Interviewer: The target is the chemotaxis protein CheW from Cyanophyceae: MTDSFEADLDSLALPDSSYFLTQVGRRRLAFPSTEIAEVMLVDRSQVLSLPFYQPSLLGVVHVQGQLVPLVTLQVLLEGASGVTREVFNAVQLNASSQLAGIALVIDQLVGNCTAEQLAQDSTIEPFNPEIVPADLWQPRRWIPLAV

The starting minibinder is: NEEKERQAKAINYQAGKLIAYAKVLKDEELLKKLKKYADKVAKGVFGEDDEPSKEVFEEFIELLEEAVEKYNEWRKKQ

Here is the predicted structure of the unmutated complex.
């Protein structure tokens, strides 16, 4: 009796369910809008490539006082290298996400969709953060030396 | 060859921005380290030396992160 009532209250308190809809290779991928800090354009000339890392790690870029790792989602999802581009579109995950602060390279932002549209359209995939390897960007946590 | 040139430009771009931070901070030790490691990485990319080791790249990245962190802390105090 009470368990059913509490579940209904949680359902009624659900936040805005809008999603950013993106194209990644041949896939349409939806990101919860609450997990996105920024949609970015990044010049290829500003990206520092990192040898010795997985191919999905495109590199790092300095943006507005942050060092931001760029992860190529197409490589993670499809295993294929994308066409070289001079400008990358990316979605930066916010600091509260499990992948806080990384930017996920996409082909383009397509628009928005609702949770109902996502549930009813099987051609749209929800973003699953588990596809990003946990060790992809954590080579060592930087810890300042004692002064 | 063309990719090596792009990488060298990216190294110079990233290091140059953070060298400016080190000058604002008046942190001479950080400035020296940034210049040294940026030069080591660039020389490896241009093929004058062997490719920079993973350790050298990781030290360079850690210095970039250190410079960003110190600059952001300095900005908070202004």
């Amino acid at each position: 009796m009470t368990d059913s009532f509490e579940a209904d209250l949680d359902s009624l308190a659900l936040p805005d369910s809008s999603y950013f809809l993106t194209q990644v290779g041949r896939r349409r991928l939806a990101f919860p809008s609450t997990e996105i800090a920024e949609v970015m354009l990044v010049d290829r000339s500003q990206v520092l490539s990192l040898p010795f890392y997985q191919p999905s790690l495109l590199g790092v870029v300095h943006v507005q006082g942050q060092l931001v790792p760029l992860v190529t989602l197409q490589v993670l999802l499809e295993g294929a290298s994308g066409v070289t581009r001079e400008v990358f579109n990316a979605v930066q995950l916010n600091a509260s996400s499990q992948l806080a602060g990384i930017a996920l390279v996409i082909d383009q932002l397509v628009g928005n969709c609702t949770a109902e549209q996502l549930a009813q359209d099987s051609t749209i995939e929800p973003f699953n953060p588990e596809i990003v390897p946990a060790d992809l960007w954590q080579p060592r946590r930087w810890i300042p030396l004692a002064v | 060859n063309e990719e090596k040139e792009r990488q060298a430009k990216a190294i110079n771009y990233q290091a140059g921005k953070l060298i400016a931070y080190a000058k604002v901070l008046k942190d001479e030790e950080l400035l020296k380290k940034l210049k040294k490691y940026a030069d080591k990485v660039a020389k490896g990319v241009f093929g004058e030396d062997d490719e920079p080791s993973k350790e050298v790249f990781e030290e360079f990245i850690e210095l970039l992160e250190e410079a960003v962190e110190k600059y952001n802390e300095w900005r908070k105090k202004q």

Designer: Every structure and outcome here comes from a computer prediction, with nothing measured in a lab.

Interviewer: Following K54A and E65D, how does the binder compare with the starting design?

Designer: It is predicted to bind far worse, so the start remains the current lead. On the binder's third helix, Lys54 rests against target Phe52, and Glu65 against target Leu67. Shorter side chains may fall short of these partners, but the variant has no reliable placement, and neither swap can be blamed alone.

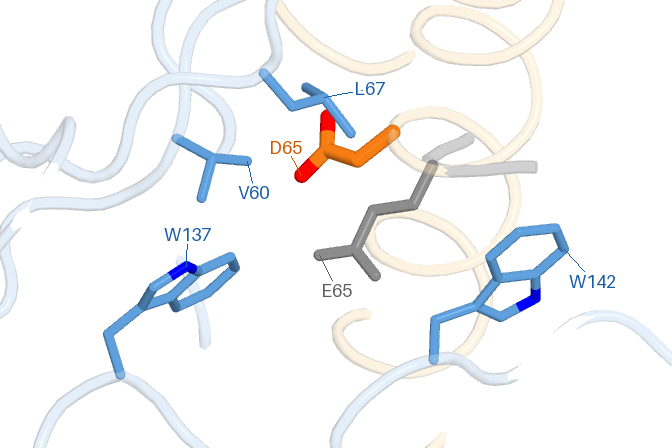
E65D laid onto the earlier pose, with the old side chain gray, the new one orange, and target Val60, Leu67, Trp137 and Trp142 blue. Only one of the repeated predictions is pictured each time, with dashes for its possible hydrogen bonds; a bond that most other predictions lack is treated as absent in the text.

Interviewer: I only have budget for variants that improve binding. Does R6E with I61Y and V68N qualify?

Designer: It doesn't; predicted binding drops sharply, and the pose becomes uncertain. In the lead, binder Arg6 hydrogen-bonds to target Ser49 and the backbone of Arg44 and Val47. Binder Ile61 leans on target Leu50, while binder Val68 only grazes the surface. The reversed charge, the bulky ring or the added polarity could each be responsible.

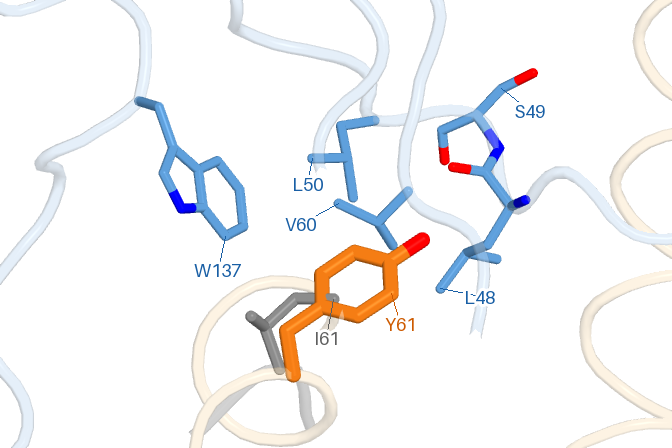
I61Y laid onto the earlier pose, near target Leu48, Leu50, Val60 and Trp137.

Interviewer: What would you anticipate from F60I alone?

Designer: A decline in predicted binding. Binder Phe60 lies against target Leu48, and with isoleucine the complex has no dependable pose. Both side chains are hydrophobic, so the ring's reach or flat shape probably matters.

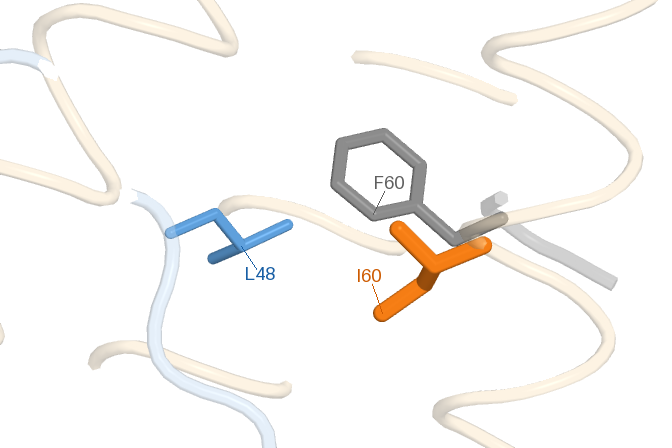
F60I beside target Leu48.

Interviewer: Would moving to the Q14I variant improve our hit?

Designer: Yes, a large predicted improvement, and it becomes the current lead. Gln14, on the binder's first helix, hydrogen-bonds to the backbone of target Gln46 and His62 and touches Val61. Isoleucine instead nestles against target Leu48 and Val60, suggesting that covering this nonpolar patch is worth more than those bonds. Binder Arg6 also trades its hydrogen bonds for a salt bridge with target Glu86.

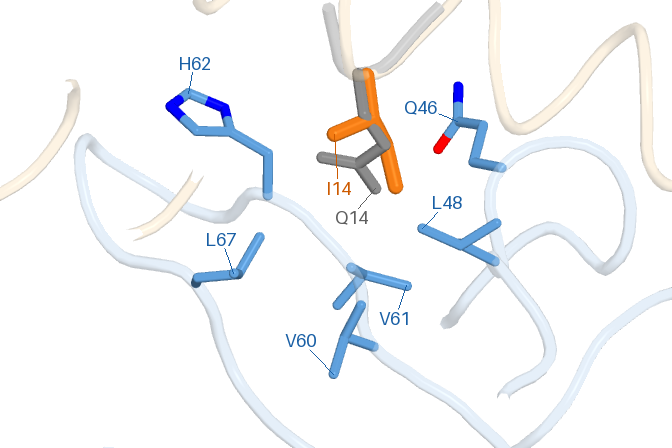
Q14I among target Gln46, Leu48, Val60, Val61, His62 and Leu67.

Interviewer: Weaker or stronger: the binder with E3D and K17F?

Designer: Much weaker, by prediction. In the lead's first helix, Glu3 forms a salt bridge with target Arg44, and Lys17 lies along target His62. Aspartate has less reach and phenylalanine less flexibility, but without a trustworthy pose either explanation is a guess.

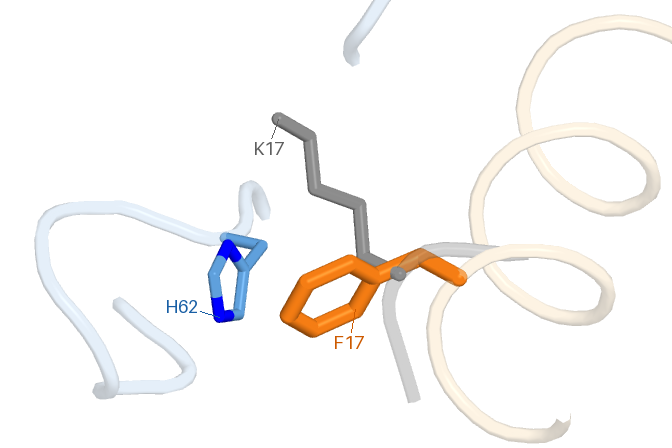
K17F laid onto the earlier pose, beside target His62.

Interviewer: How does a variant with D50G, I61L and E62D compare with the lead?

Designer: It is predicted to bind better, and all three swaps carry forward. Binder Ile61 meets target Leu50 and Trp137; leucine keeps Leu50 and exchanges Trp137 for Tyr53. Binder positions 50, in a loop, and 62 make no lasting contact before or after. Leucine's different branching is a plausible cause, though it isn't isolated.

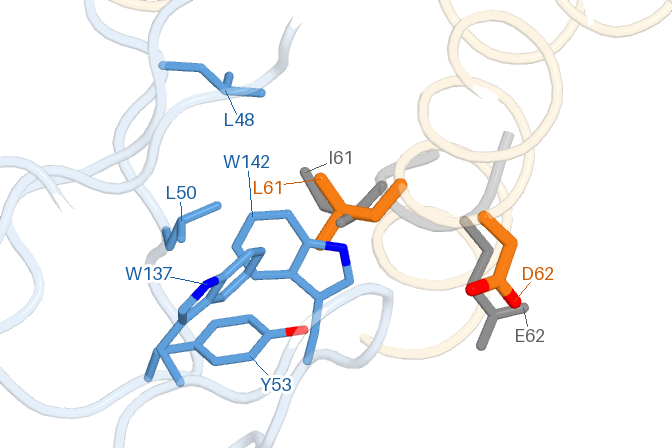
I61L and E62D with target Leu48, Leu50, Tyr53, Trp137 and Trp142.

Interviewer: Does E69Y earn a place in my budget?

Designer: It doesn't; predicted binding is flat, so Glu69 stays. That glutamate on the binder's third helix has no regular partner, whereas tyrosine reaches target Trp142 and Pro144, and binder Glu66 also settles against that tryptophan. Extra contact need not bring a benefit.

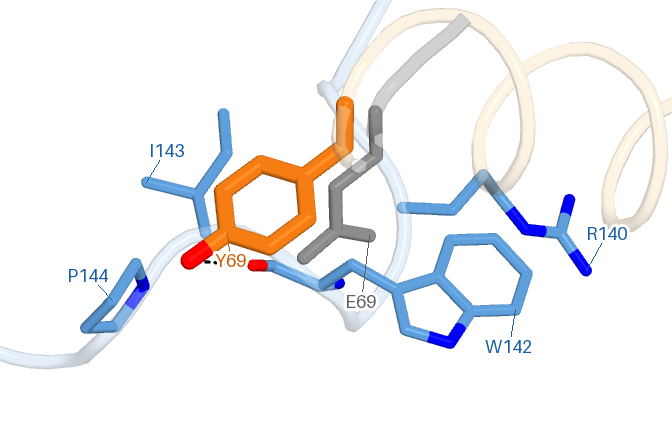
E69Y near target Arg140, Trp142, Ile143 and Pro144.

Interviewer: What would you expect from A38K, K54D and E65K together?

Designer: A steep predicted decline, with the binder in a different pose. Binder position 54 loses target Phe52, and position 65 loses target Arg140 and Trp142, including a hydrogen bond to the tryptophan. Binder position 38 stays out of contact. Lysine near that arginine may be repelled, though the swaps can't be separated.

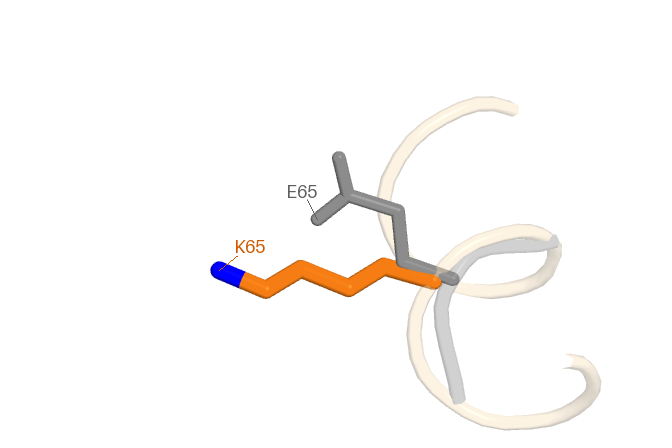
E65K with the old binder laid onto the new pose and no target residue close enough to draw.

Interviewer: Would adopting L18F with L61K improve our hit?

Designer: No, the prediction is a major setback, with no credible pose. Binder Leu61 sits against target Leu50 and Tyr53, where burying a charge is likely to be costly. Binder Leu18 only brushes target His62, but a larger ring there could contribute too.

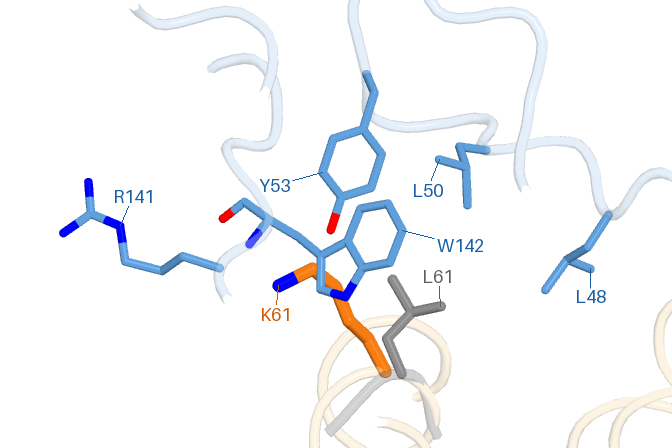
L61K laid onto the earlier pose, near target Leu48, Leu50, Tyr53 and Trp142.

Interviewer: Weaker or stronger with L61T alone?

Designer: Far weaker, as modelled. Threonine keeps target Leu50, touches Trp137 and hydrogen-bonds to Gln138, but gives up Tyr53. Binder Phe57 also loses target Leu48. The new bond apparently can't replace leucine's hydrophobic bulk.

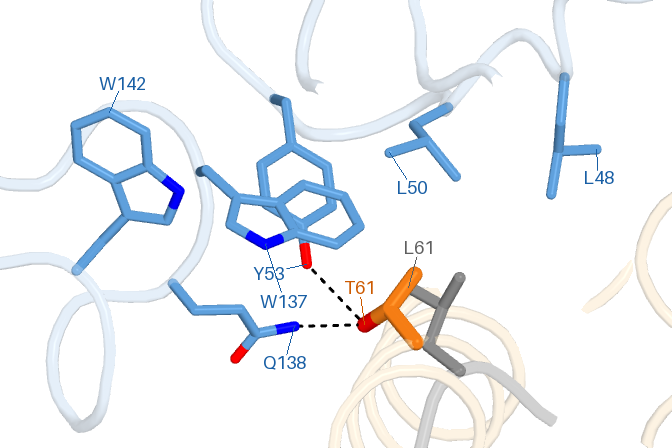
L61T among target Leu48, Leu50, Tyr53, Trp137 and Gln138.

Interviewer: Following Q7N, K36I and K40L, how does the binder compare?

Designer: It is expected to bind comparably, so the lead is unchanged. Binder Gln7 touches target Ser49 and hydrogen-bonds to its backbone; asparagine still bonds to that serine, which may be enough. Positions 36 and 40, on the binder's second helix, have no consistent target contact in either form.

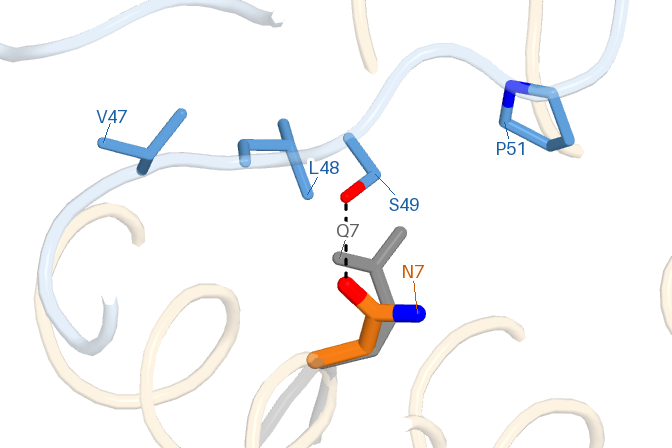
Q7N beside target Val47, Leu48, Ser49 and Pro51.

Interviewer: Is R6K with K17L worth paying for?

Designer: It isn't; computed binding goes down. Binder Arg6 lies against target Arg44 and pairs with Glu86, while lysine merely skims target Ser49. Binder Leu17 keeps target His62 and adds Leu67. The pose shifts, bringing some new contacts but breaking others, including binder Glu3's salt bridge with target Arg44. The lost charge pairing may outweigh the new packing.

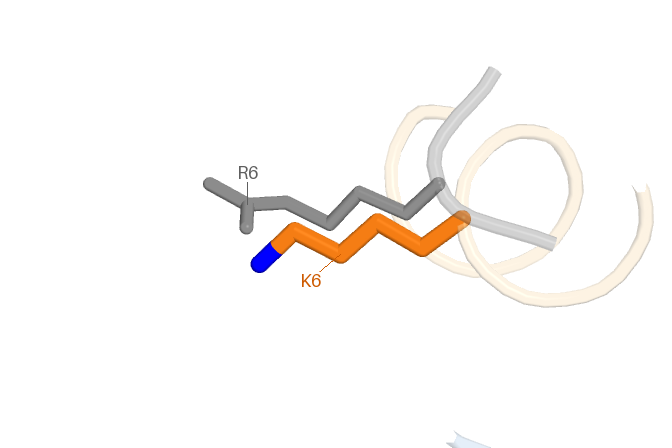
R6K with the old binder laid onto the new pose and no target residue near enough to show.

Interviewer: What outcome do you anticipate for A15S with K40L?

Designer: A predicted improvement, making this the current lead. Neither position holds a target contact before or after, so there is no direct explanation. Elsewhere, binder Ala10 gains a backbone-to-backbone hydrogen bond with target Ser45, and binder Ile14 moves from target Leu48 to His62 and Leu67. A subtle reseating of the first helix is possible, but neither swap can claim the credit.

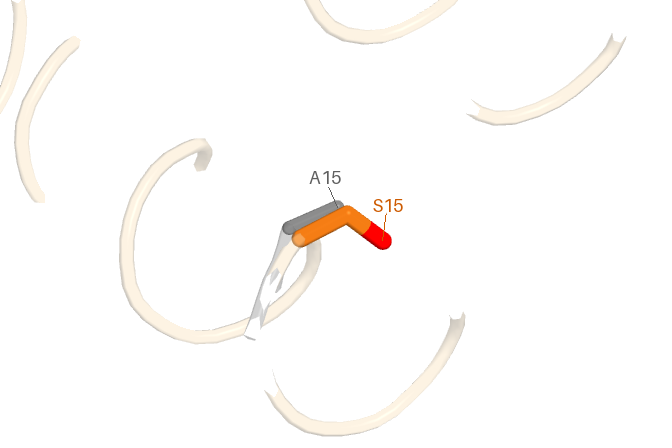
A15S, with no target residue close enough to draw.

Interviewer: Would replacing that lead with its R6M variant help?

Designer: No, it's a predicted setback. Methionine touches target Arg44 and Ser45 but can't form arginine's salt bridge with target Glu86. Binder Ile14 slips back to target Leu48, and binder Glu51 loses target Phe52. Arginine's bridge seems worth the cost of sitting near another positive charge.

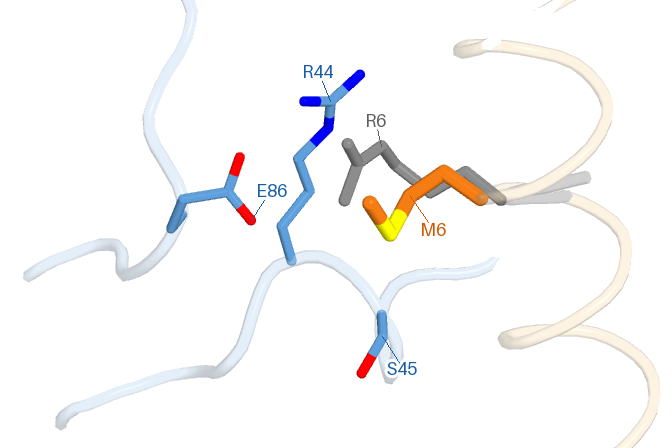
R6M with target Arg44, Ser45 and Glu86.

Interviewer: Weaker or stronger: the binder with I11A?

Designer: Much weaker in the prediction, although both side chains only graze target Leu48. The pose shifts, separating binder Arg6 from target Glu86 and binder Ile14 from target His62 and Leu67. I infer that the binder's Ile11 helps hold its first helix in position.

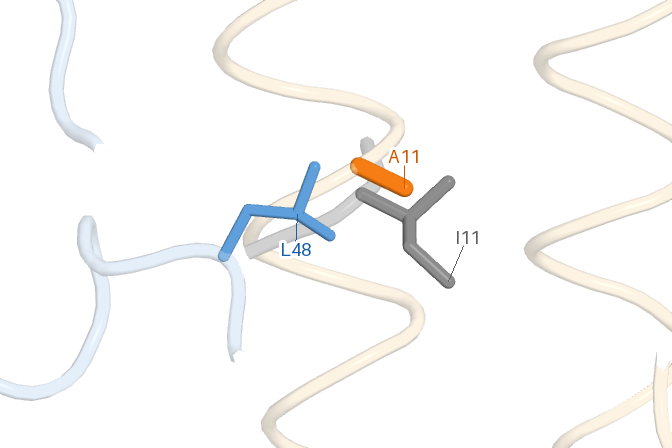
I11A beside target Leu48.

Interviewer: How does the binder fare against the lead after K54W and F57W?

Designer: It is predicted to bind worse. Binder Trp54 retains lysine's contact with target Phe52. Binder Phe57 spans target Leu48, Leu50, Pro51 and Phe52, but tryptophan there loses Phe52, as does binder Glu51. The larger rings may fit this target loop less well.

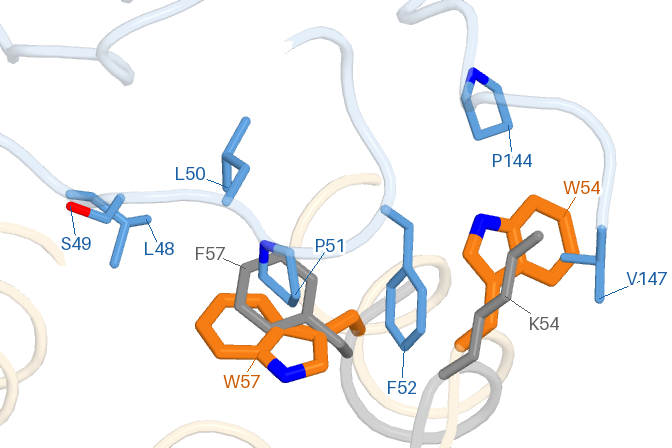
F57W and K54W near target Leu48, Leu50, Pro51, Phe52 and Pro144.

Interviewer: Do E3W, K9Y and N72Q together qualify for the budget?

Designer: They don't; modelled binding falls a long way. Binder Trp3 forfeits the salt bridge to target Arg44 and just brushes Ser49. Binder Tyr9 meets target Ser45 more fully than lysine does, and binder Gln72 preserves the hydrogen bond to target Gly65's backbone. The lost bridge is a suspect, but the pose also shifts, costing binder Ala10 and Ile14 their recent gains.

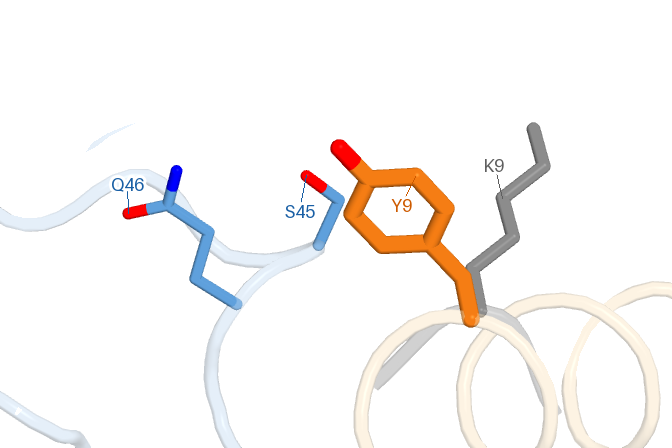
K9Y beside target Ser45 and Gln46.

Interviewer: What would you expect of A10Q with Y13S?

Designer: A large decline in predicted binding. Binder Gln10 hydrogen-bonds to target Ser49 and the backbone of Arg44 and Val47, but loses alanine's backbone bond to target Ser45. Binder Ser13 hydrogen-bonds to target Gln46 where tyrosine lies against it, and binder Gln7 lets go of target Ser49. The new bonds may be poor compensation for a close fit.

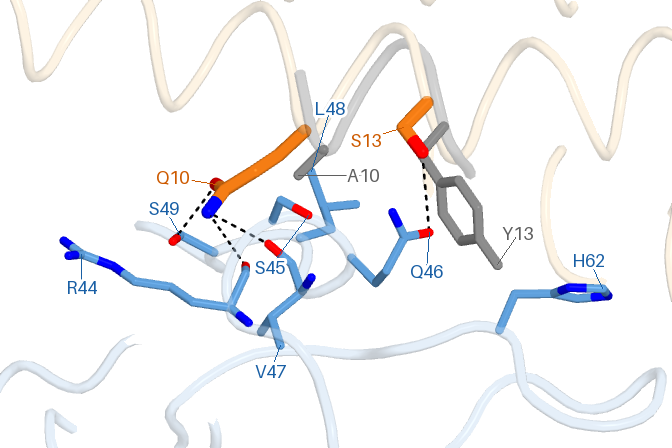
A10Q and Y13S along target Arg44, Ser45, Gln46, Val47 and Ser49.

Interviewer: Would V24K with L61I improve our hit?

Designer: No, a setback is predicted. Binder position 24 stays out of contact. Binder Ile61 keeps target Leu50 but exchanges Tyr53 and Arg140 for Trp137, and binder Glu58 loses its hydrogen bond to target Tyr53. That fits a preference for leucine, although V24K could share the blame.

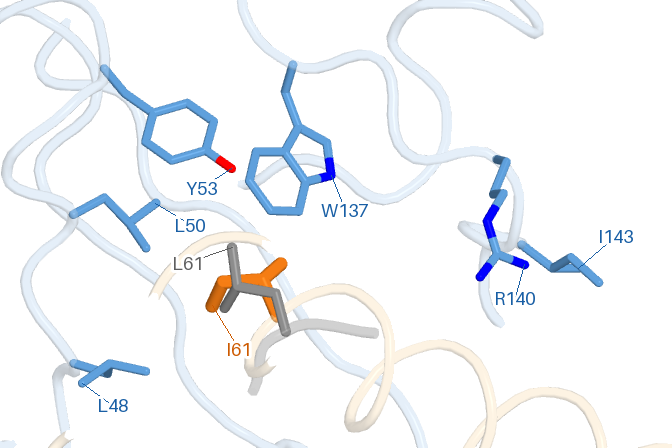
L61I among target Leu48, Leu50, Tyr53, Trp137 and Arg140.

Interviewer: Which design comes out best overall?

Designer: The one carrying Q14I, A15S, K40L, D50G, I61L and E62D. It is predicted to bind far better than the start, with a confidently modelled interface. Its sequence is: NEEKERQAKAINYISGKLIAYAKVLKDEELLKKLKKYADLVAKGVFGEDGEPSKEVFEEFLDLLEEAVEKYNEWRKKQ

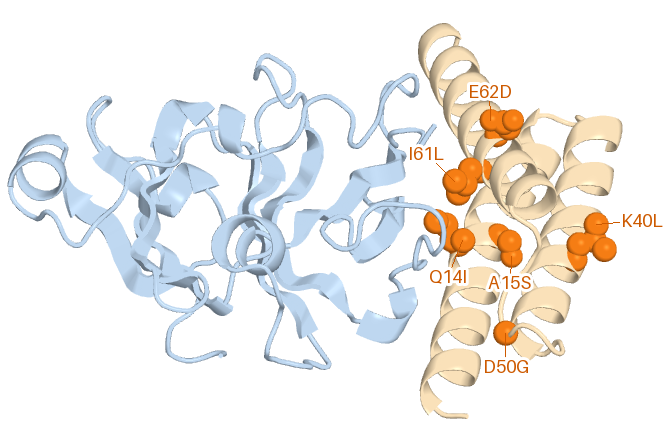
The whole final complex, with the target pale blue, the binder pale orange and side chains that differ from the start as orange spheres.

Interviewer: So what does this target want from a binder?

Designer: The predictions favor a hydrophobic center, presented by the binder's first and third helices. Binder Ile14, the clearest single gain, meets target His62 and Leu67. Binder Phe57, Phe60 and Leu61 cover the target loop from Leu48 to Tyr53, and binder Ile11 seems to need its bulk despite little direct contact.

Around that center, they favor matched charges: binder Glu3 with target Arg44, binder Arg6 with target Glu86, and binder Glu58, Asp62 and Glu65 with target Arg140. They also favor keeping the binder's small Ala10, aromatic Tyr13 and long Lys17 and Lys54. Of these outer positions, only Arg6 is tested alone.

They argue against polar or charged residues at binder position 61, smaller ones at 11 or 60, replacing Arg6, and tryptophans at 54 and 57 together. Above all, they discourage giving up close hydrophobic packing or an existing salt bridge just to add a hydrogen bond or a new contact.